User: The glutamate of the zinc-binding HExxH motif is the signature residue of this site, on a bacterial M48 family metallopeptidase. I have the target and a 70-residue minibinder.

Target: MFRWGRKRVRRRSRRTSSITKHYQEHKESARKLVLSRLGHFNQHYKLEWKRVAIRNQRRCWGSCSSLKNLNFNYKIQFLPTHLQDYIIVHELCHLTHLHHRREFWDLVAEQIPDYHLHVIELKTISKKGNFVEYVSTSTEIQRFTK

Starting binder: MSEEIEYEYTDGLLEEAEKIIKDDDKFDEFFNTMLDVAEKIKDPEELRKILSERFGVKLEKPVEGKLYAI

This is the structural model for those sequences.
Amino acid sequence: MFRWGRKRVRRRSRRTSSITKHYQEHKESARKLVLSRLGHFNQHYKLEWKRVAIRNQRRCWGSCSSLKNLNFNYKIQFLPTHLQDYIIVHELCHLTHLHHRREFWDLVAEQIPDYHLHVIELKTISKKGNFVEYVSTSTEIQRFTK
Amino acid sequence: MSEEIEYEYTDGLLEEAEKIIKDDDKFDEFFNTMLDVAEKIKDPEELRKILSERFGVKLEKPVEGKLYAI
């Protein structure tokens, strides 16, 4: 008369969205990639950041704050390598220039000379209406409602 | 090519939330929600109150700080 091995606990705790489950499974590989590439590029730039975090963002590939906190979407690892590197260098250069004027792009170009092609490519990915799943550069994507 | 969004006071709110919200999933939902709400709510005190209430946490007054996202 005894029932055990119930799946209710597993069922109740497992209704995490497929997006959240996917993020948890890939978060640490994204962290390793980002830290490795940041270290690689920072041999050139020699900048300092306060914190680097991997996030499950719906609206952006990366961000940099005036307090020098860098955040990167875990999905960056699923982009082609040239876009991964562009995003990483983009955020790294924001530690020097919190704007997108000529000085910022000149700094990006020191390591990513063809950055303008990457901006266009990321923008194209975003225009497919997949902002939540394929977040790209912030060009014209900023406040999309689905 | 201005592609980024400036979010005033949001970085200070993230720092306060990180001290309190230890669950990674809950913190990521906080972060995403903060960006969504900050798109429409520009008053930093109102933003802090909305996020505090929604996530059941006491966020201190935000330290001034801007976030740029792509």

How does the binder mutant Met1→Phe/Glu15→Met/Asn32→Asp/Ile70→Val fare?

Expert: It underperforms the start in silico. All structures here are computed, and each mutation's effect is inferred from the predicted interface, not measured. These mutations span the N-terminus, two helices and the last strand, but neither design settles reliably on the target, so contacts offer no explanation. The start remains the running best.

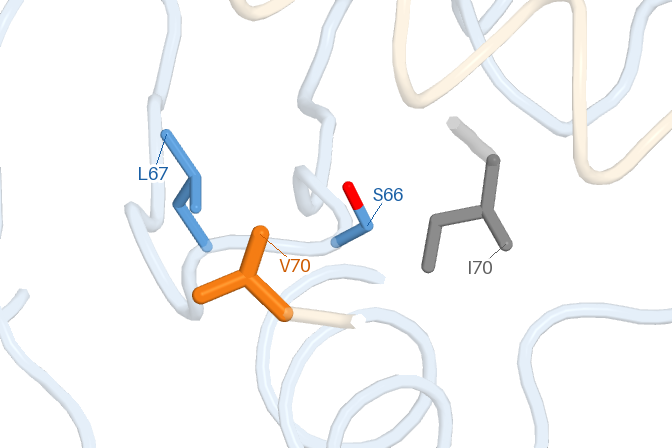
Ile70→Val near target Ser66 and Leu67, with the old binder laid onto the new pose, the old side chain gray, the new orange and target residues blue. Each close-up shows one of several predicted models, with close polar atoms joined by dashes; the text goes by what most predictions agree on, which may be fewer bonds.

User: What about Glu39→Tyr, in the binder's second helix?

Expert: The predicted effect is positive, making this the running best. The binder now has a defined placement, though Tyr39 makes no lasting contact with the target. Removing a charge or adding an aromatic ring may help indirectly.

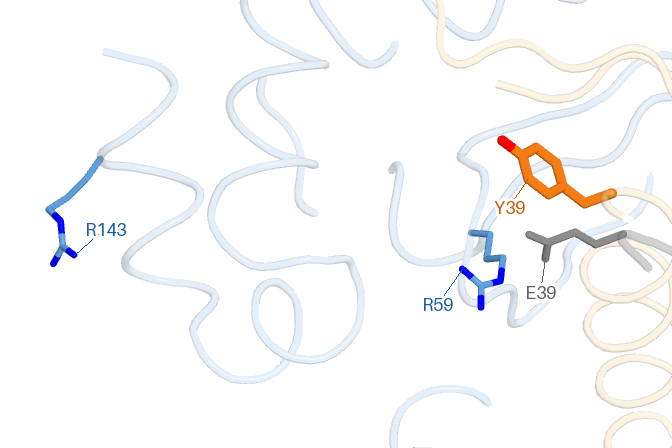
Glu39→Tyr with target Arg59 and Arg143.

User: And Lys22→Glu/Asp28→Asn on top of that?

Expert: This mutant is predicted to bind far better, and both mutations carry forward. Loop position 22 stays off the interface. In the second helix, Asn28 does what aspartate did: it hydrogen bonds to target Tyr23 and the Asn56 backbone, and rests against Arg55 and Asn56. What is new is that binder Asp24 touches and hydrogen bonds to Tyr23. That may explain the gain, but neither mutation can be credited alone.

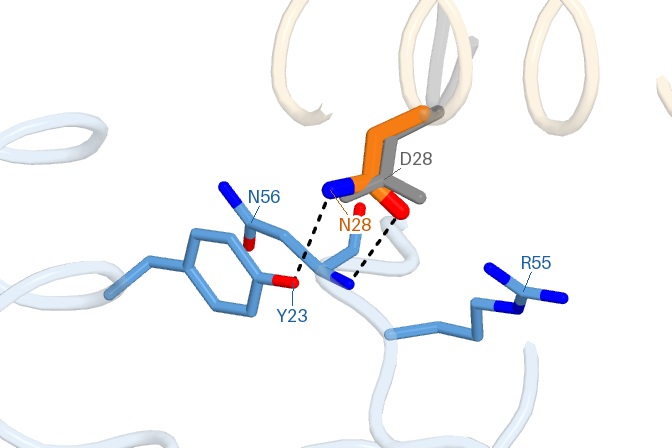
Asp28→Asn with target Tyr23, Arg55 and Asn56.

User: What does Asp11→Glu/Ile20→Leu/Leu51→Met/Arg54→Lys do?

Expert: The modelled interaction gets stronger, giving a new running best. Only position 11, in the first helix, touches the target. Aspartate hydrogen bonded to target Ser65, Ser66 and the Leu67 backbone; the longer glutamate bonds to Ser65 and Asn69, still lying against Leu67. Its reach may suit this polar patch, although the other three helix mutations could contribute.

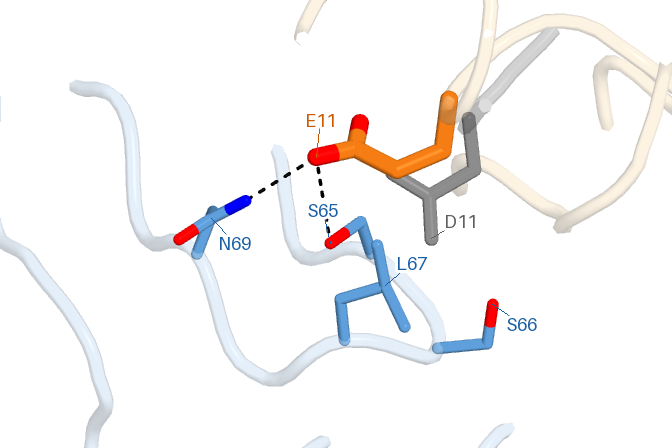
Asp11→Glu with target Ser65, Ser66, Leu67 and Asn69.

User: How about Phe27→Met/Val37→Leu/Lys40→Thr, all in the second helix?

Expert: It underperforms in silico, so the running best stands. Phe27 lay against target Arg55, as aromatic rings often do with arginine, whereas methionine only grazes it. Positions 37 and 40 make no regular contact. Binder Glu15 gains a salt bridge to target Arg51, but binder Asp24 and Asn28 lose their hydrogen bonds to Tyr23. Any of the mutations could be responsible.

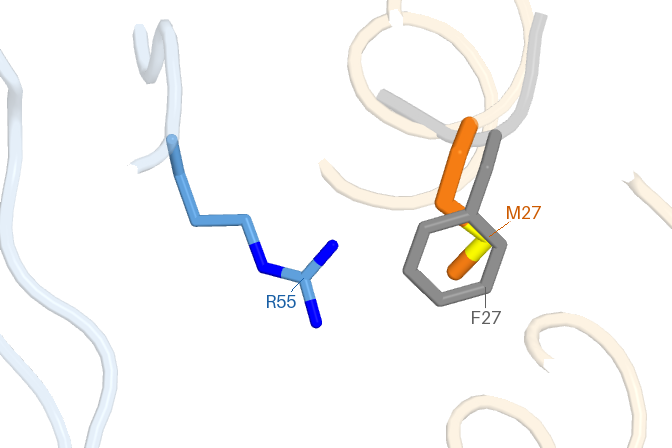
Phe27→Met with target Arg55.

User: What happens with Glu8→Pro/Tyr39→Lys?

Expert: The predicted effect is negative, and the pair is dropped. Neither loop position 8 nor helix position 39 holds onto the target, before or after. Binder Asn28 loses its hydrogen bond to target Tyr23, suggesting an indirect disturbance.

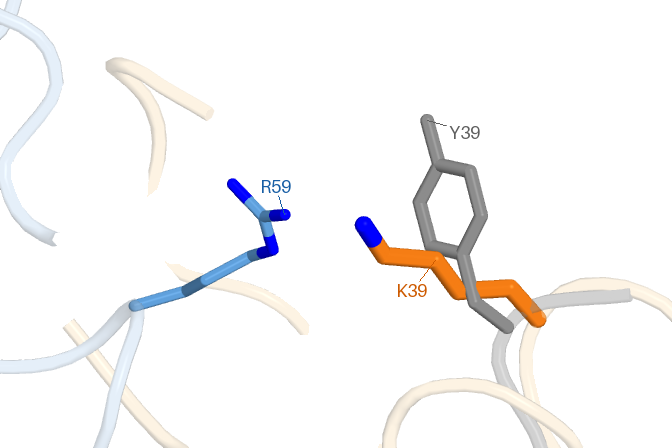
Tyr39→Lys, from the double mutant, with target Arg59.

User: And Tyr39→Lys alone?

Expert: It is predicted to bind worse than the running best, which stays. Lysine brings a positive charge near target Arg59, and binder Asp24 and Asn28 lose their bonds to target Tyr23. Repulsion is plausible but probably incomplete as an explanation: the double mutant lacks that close approach, and glutamate here also trailed tyrosine. The position may prefer an uncharged or aromatic residue.

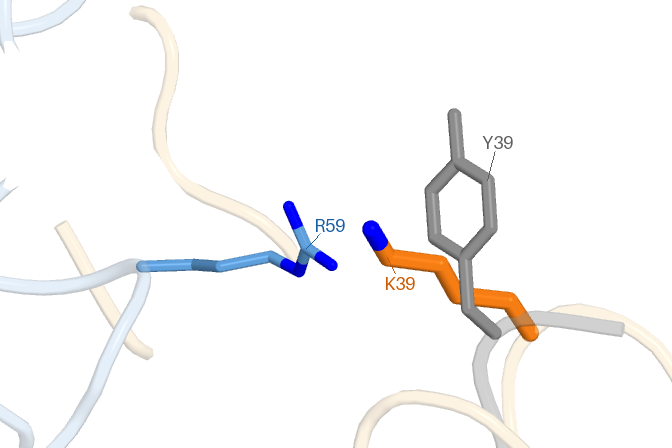
Tyr39→Lys, as a single mutation, with target Arg59.

User: What is the effect of Asp24→Val, in the second helix?

Expert: The modelled interaction gets much weaker, and aspartate stays. It formed a salt bridge with target Lys27 and a hydrogen bond with Tyr23. Valine still touches Tyr23 but can form neither, and binder Asn28 loses its bond to that tyrosine too. This spot appears to need polar chemistry.

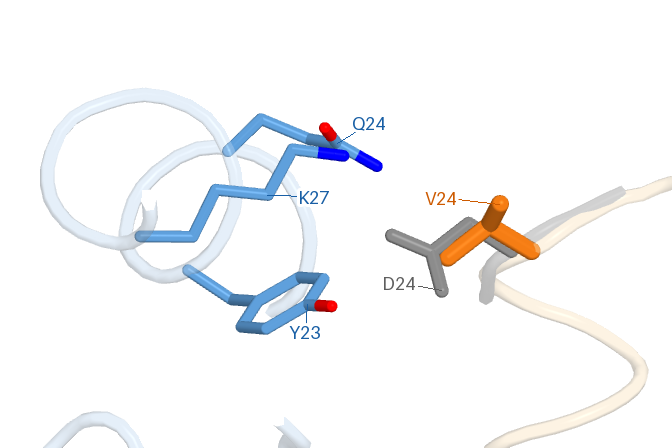
Asp24→Val with target Tyr23, Gln24 and Lys27.

User: How does Glu11→Asp/Asp36→Ser/Lys66→Leu/Leu67→Asn compare?

Expert: It underperforms badly in silico and is discarded. In the running best, Glu11 bonds to target Ser65 and Asn69, and helical Asp36 forms salt bridges with target Arg58 and Arg59. The backbone of binder Lys66, in a loop, bonds to target Ser66, while binder Leu67, in the last strand, lies against target Ser63 and Ser65. The mutant has no dependable placement. Losing the acid at 36 or the nonpolar surface at 67 could matter, but nothing separates the causes.

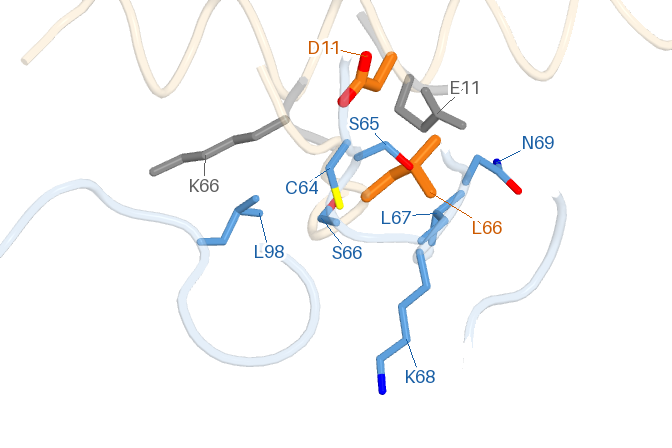
Glu11→Asp and Lys66→Leu laid onto the earlier pose, with target residues including Ser65, Ser66, Asn69 and Leu98.

User: What about Phe31→Thr, in the second helix?

Expert: The predicted effect is strongly negative, so phenylalanine stays. Its ring rested on target Arg55, Gln57 and Asn71; with threonine, the model cannot place the binder with confidence. A small, branched side chain probably cannot cover those flat polar groups, and it also suits a helix less well.

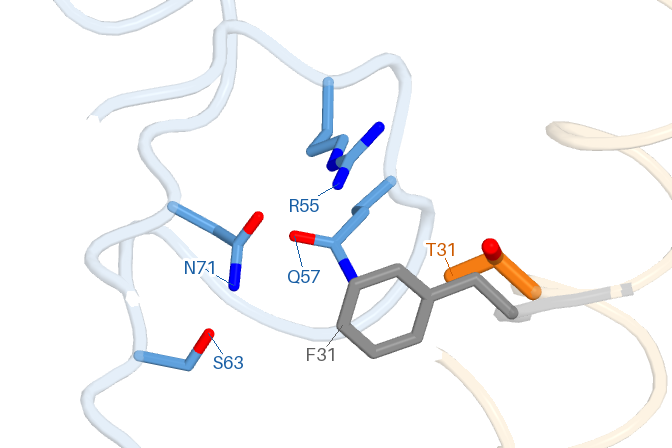
Phe31→Thr laid onto the earlier pose, with target Arg55, Gln57, Ser63 and Asn71.

User: And Phe31→Leu/Asp36→Pro/Tyr68→Leu/Ile70→Gln?

Expert: This mutant is predicted to bind far worse and is set aside. Its placement becomes uncertain. Besides the ring at 31 and the acid at 36, it alters the last strand. There, binder Tyr68 paired with the backbone of target Cys64, lay against His94, Leu98 and His99, and hydrogen bonded to the Leu98 backbone. Binder Ile70 paired with target Trp61 and Gly62 and touched Ile87 and His90. The new side chains may fit less well, and proline may kink the helix, but the blame cannot be divided.

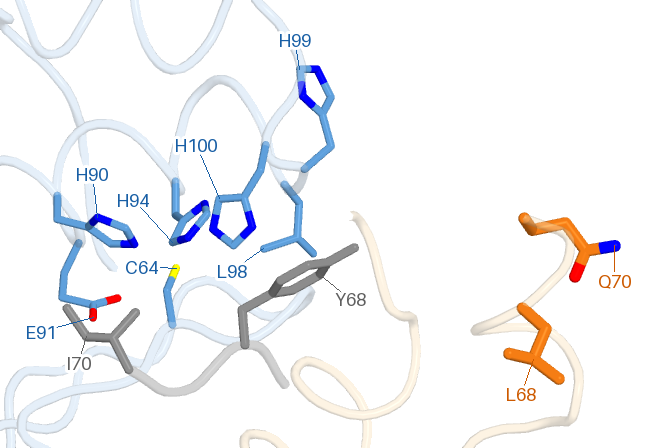
Ile70→Gln and Tyr68→Leu laid onto the earlier pose, with target residues including Cys64, His90, His94 and Leu98.

User: What does Glu11→Asn/Glu29→Lys/Leu35→Tyr/Leu67→Ser give?

Expert: A much weaker modelled interaction, leaving the running best unchanged. No reliable arrangement emerges. In the second helix, Glu29 formed a salt bridge with target Arg58, which lysine would be expected to repel, and Leu35 brushed target Gln57, Arg59 and Cys60, where tyrosine might crowd. Shortening binder residues 11 and 67 could also loosen the hold around target Ser65. None of these is isolated.

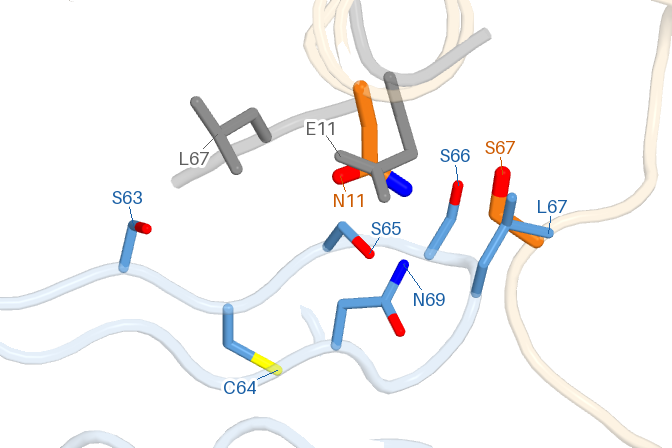
Leu67→Ser and Glu11→Asn laid onto the earlier pose, with target residues including Ser63, Ser65 and Asn69.

User: How does Leu35→Gly fare?

Expert: It underperforms by a wide margin in silico, and leucine is retained. Its light contacts with target Gln57, Arg59 and Cys60 vanish, as do the bonds from binder Asp24 and Asn28 to target Tyr23. So large an effect from so little contact suggests that glycine destabilizes the helix or its packing within the binder.

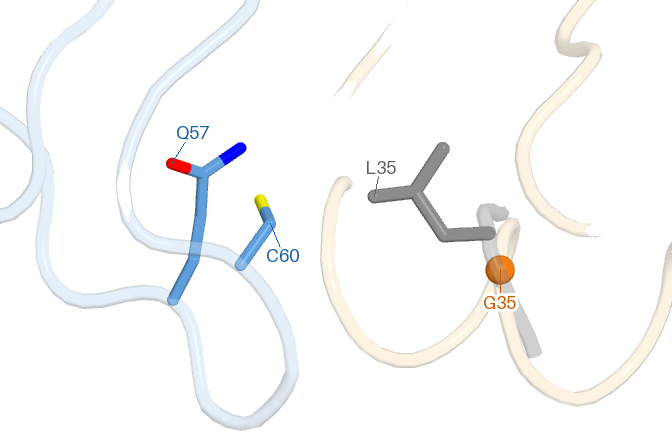
Leu35→Gly with target Gln57 and Cys60.

User: What about Val37→Leu/Lys40→Thr?

Expert: The predicted effect is negative, so the pair is not adopted. Neither helix position engages the target before or after, leaving the result unexplained by contacts. It does show that the earlier triple mutant's decline cannot simply be pinned on Phe27→Met.

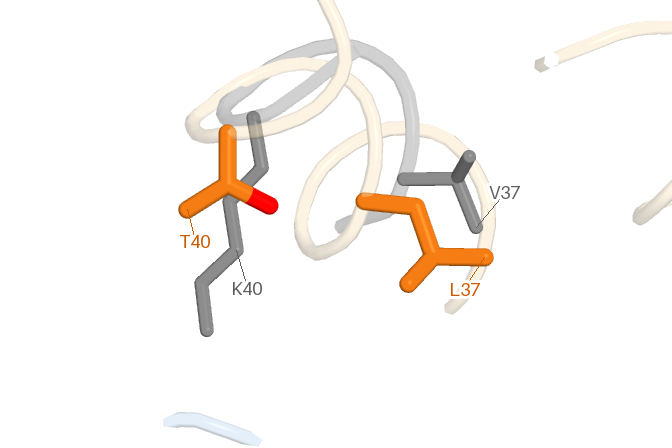
Val37→Leu and Lys40→Thr, with no target residue close enough to draw.

User: And Asp24→Tyr?

Expert: The mutant is predicted to bind much worse, and the running best holds. Aspartate's links to target Tyr23 and Lys27 give way to an uncertain placement of the whole binder. Tyrosine can hydrogen bond but is bulky and, like valine, uncharged, which points to a preference for a compact acid.

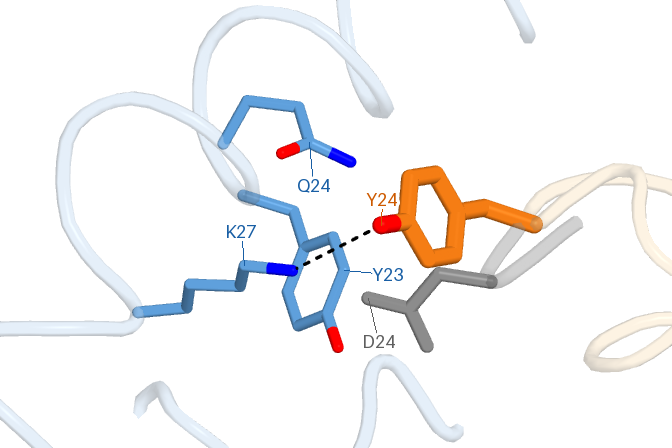
Asp24→Tyr with target Tyr23, Gln24 and Lys27.

User: What comes of Glu8→Pro/Thr10→Val/Lys40→Thr?

Expert: It outperforms the running best in silico and replaces it. None of these positions, in the early loop, first helix and second helix, makes sustained target contact, so any benefit is presumably indirect. Pro8 and Thr40 each appeared in mutants that fared worse, so a mutation cannot be judged solely by its group's outcome.

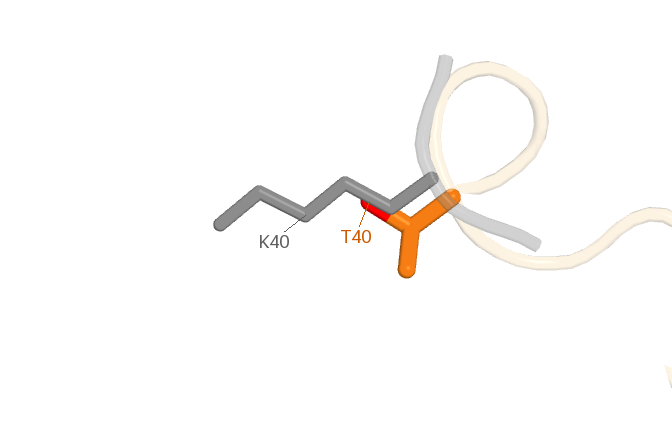
Lys40→Thr, with no target residue close enough to draw.

User: How about Asp24→Asn/Phe27→Glu/Asn28→Ser?

Expert: The modelled interaction gets far weaker, and these mutations are left behind. Asn24 loses aspartate's contacts with target Tyr23, Gln24 and Lys27. The shorter Ser28 only skims target Tyr23, Ile54 and Arg55, without asparagine's hydrogen bonds. Glu27 trades ring contact for a salt bridge with target Arg55, but binder Glu29 and Asn32 let go of Arg58. One new charge pair apparently cannot replace this network, though individual effects remain unresolved.

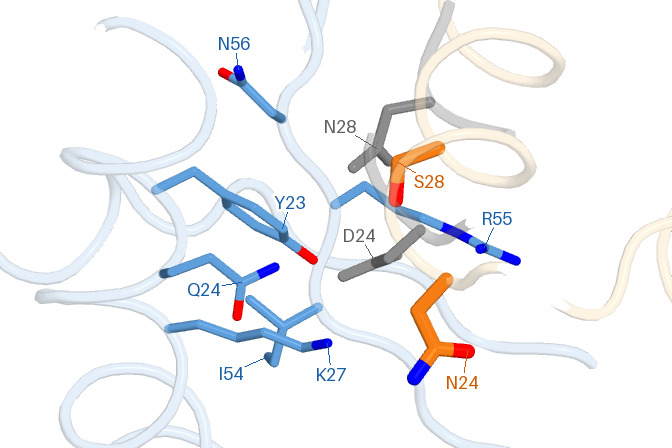
Asn28→Ser and Asp24→Asn with target residues including Tyr23, Lys27, Arg55 and Asn56.

User: Which design is best overall, and what does this target want?

Expert: The best is the one that added Glu8→Pro/Thr10→Val/Lys40→Thr, which is predicted to bind far better than the start, with a confidently modelled interface.

Final binder: MSEEIEYPYVEGLLEEAEKLIEDDDKFNEFFNTMLDVAYTIKDPEELRKIMSEKFGVKLEKPVEGKLYAI

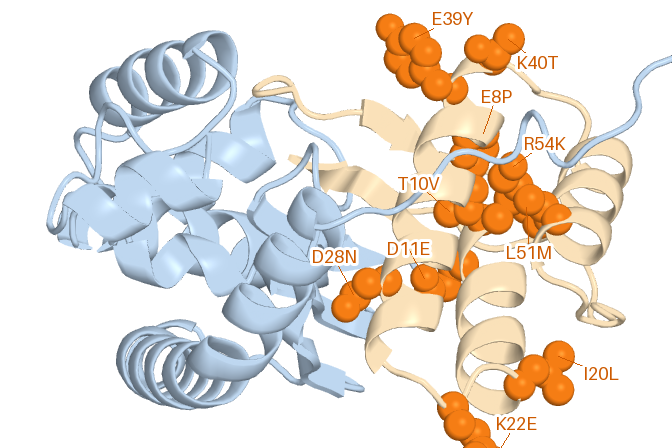
The final complex, with the target pale blue, the binder pale orange and side chains that differ from the start as orange spheres.

The predictions favor a second helix with a compact acid at 24 for target Tyr23 and Lys27, and phenylalanine at 31 over target Arg55, Gln57 and Asn71. Single mutations support both, along with leucine at 35 and tyrosine at 39, which probably act indirectly.

Other preferences rest on grouped mutations or contacts alone. Binder Phe27 covers target Arg55, Asn28 and Asn32 bond to the backbone of the target's Asn56–Arg58 loop, and acids at 29 and 36 meet its arginines. In the first helix, Glu11 reaches target Ser65 and Asn69, while Glu15 and Glu18 pair with target Lys50, Arg51 and Arg55. The binder's last strand pairs with the target backbone from Trp61 to Cys64, presenting the largely nonpolar Leu67, Tyr68 and Ile70. Binder Glu4 hydrogen bonds to target His90, His94 and His100, though it sits near the like-charged motif glutamate, Glu91.

The predictions argue against removing the charge at 24, shrinking the ring at 31, putting glycine at 35, or placing lysine near target Arg58 and Arg59.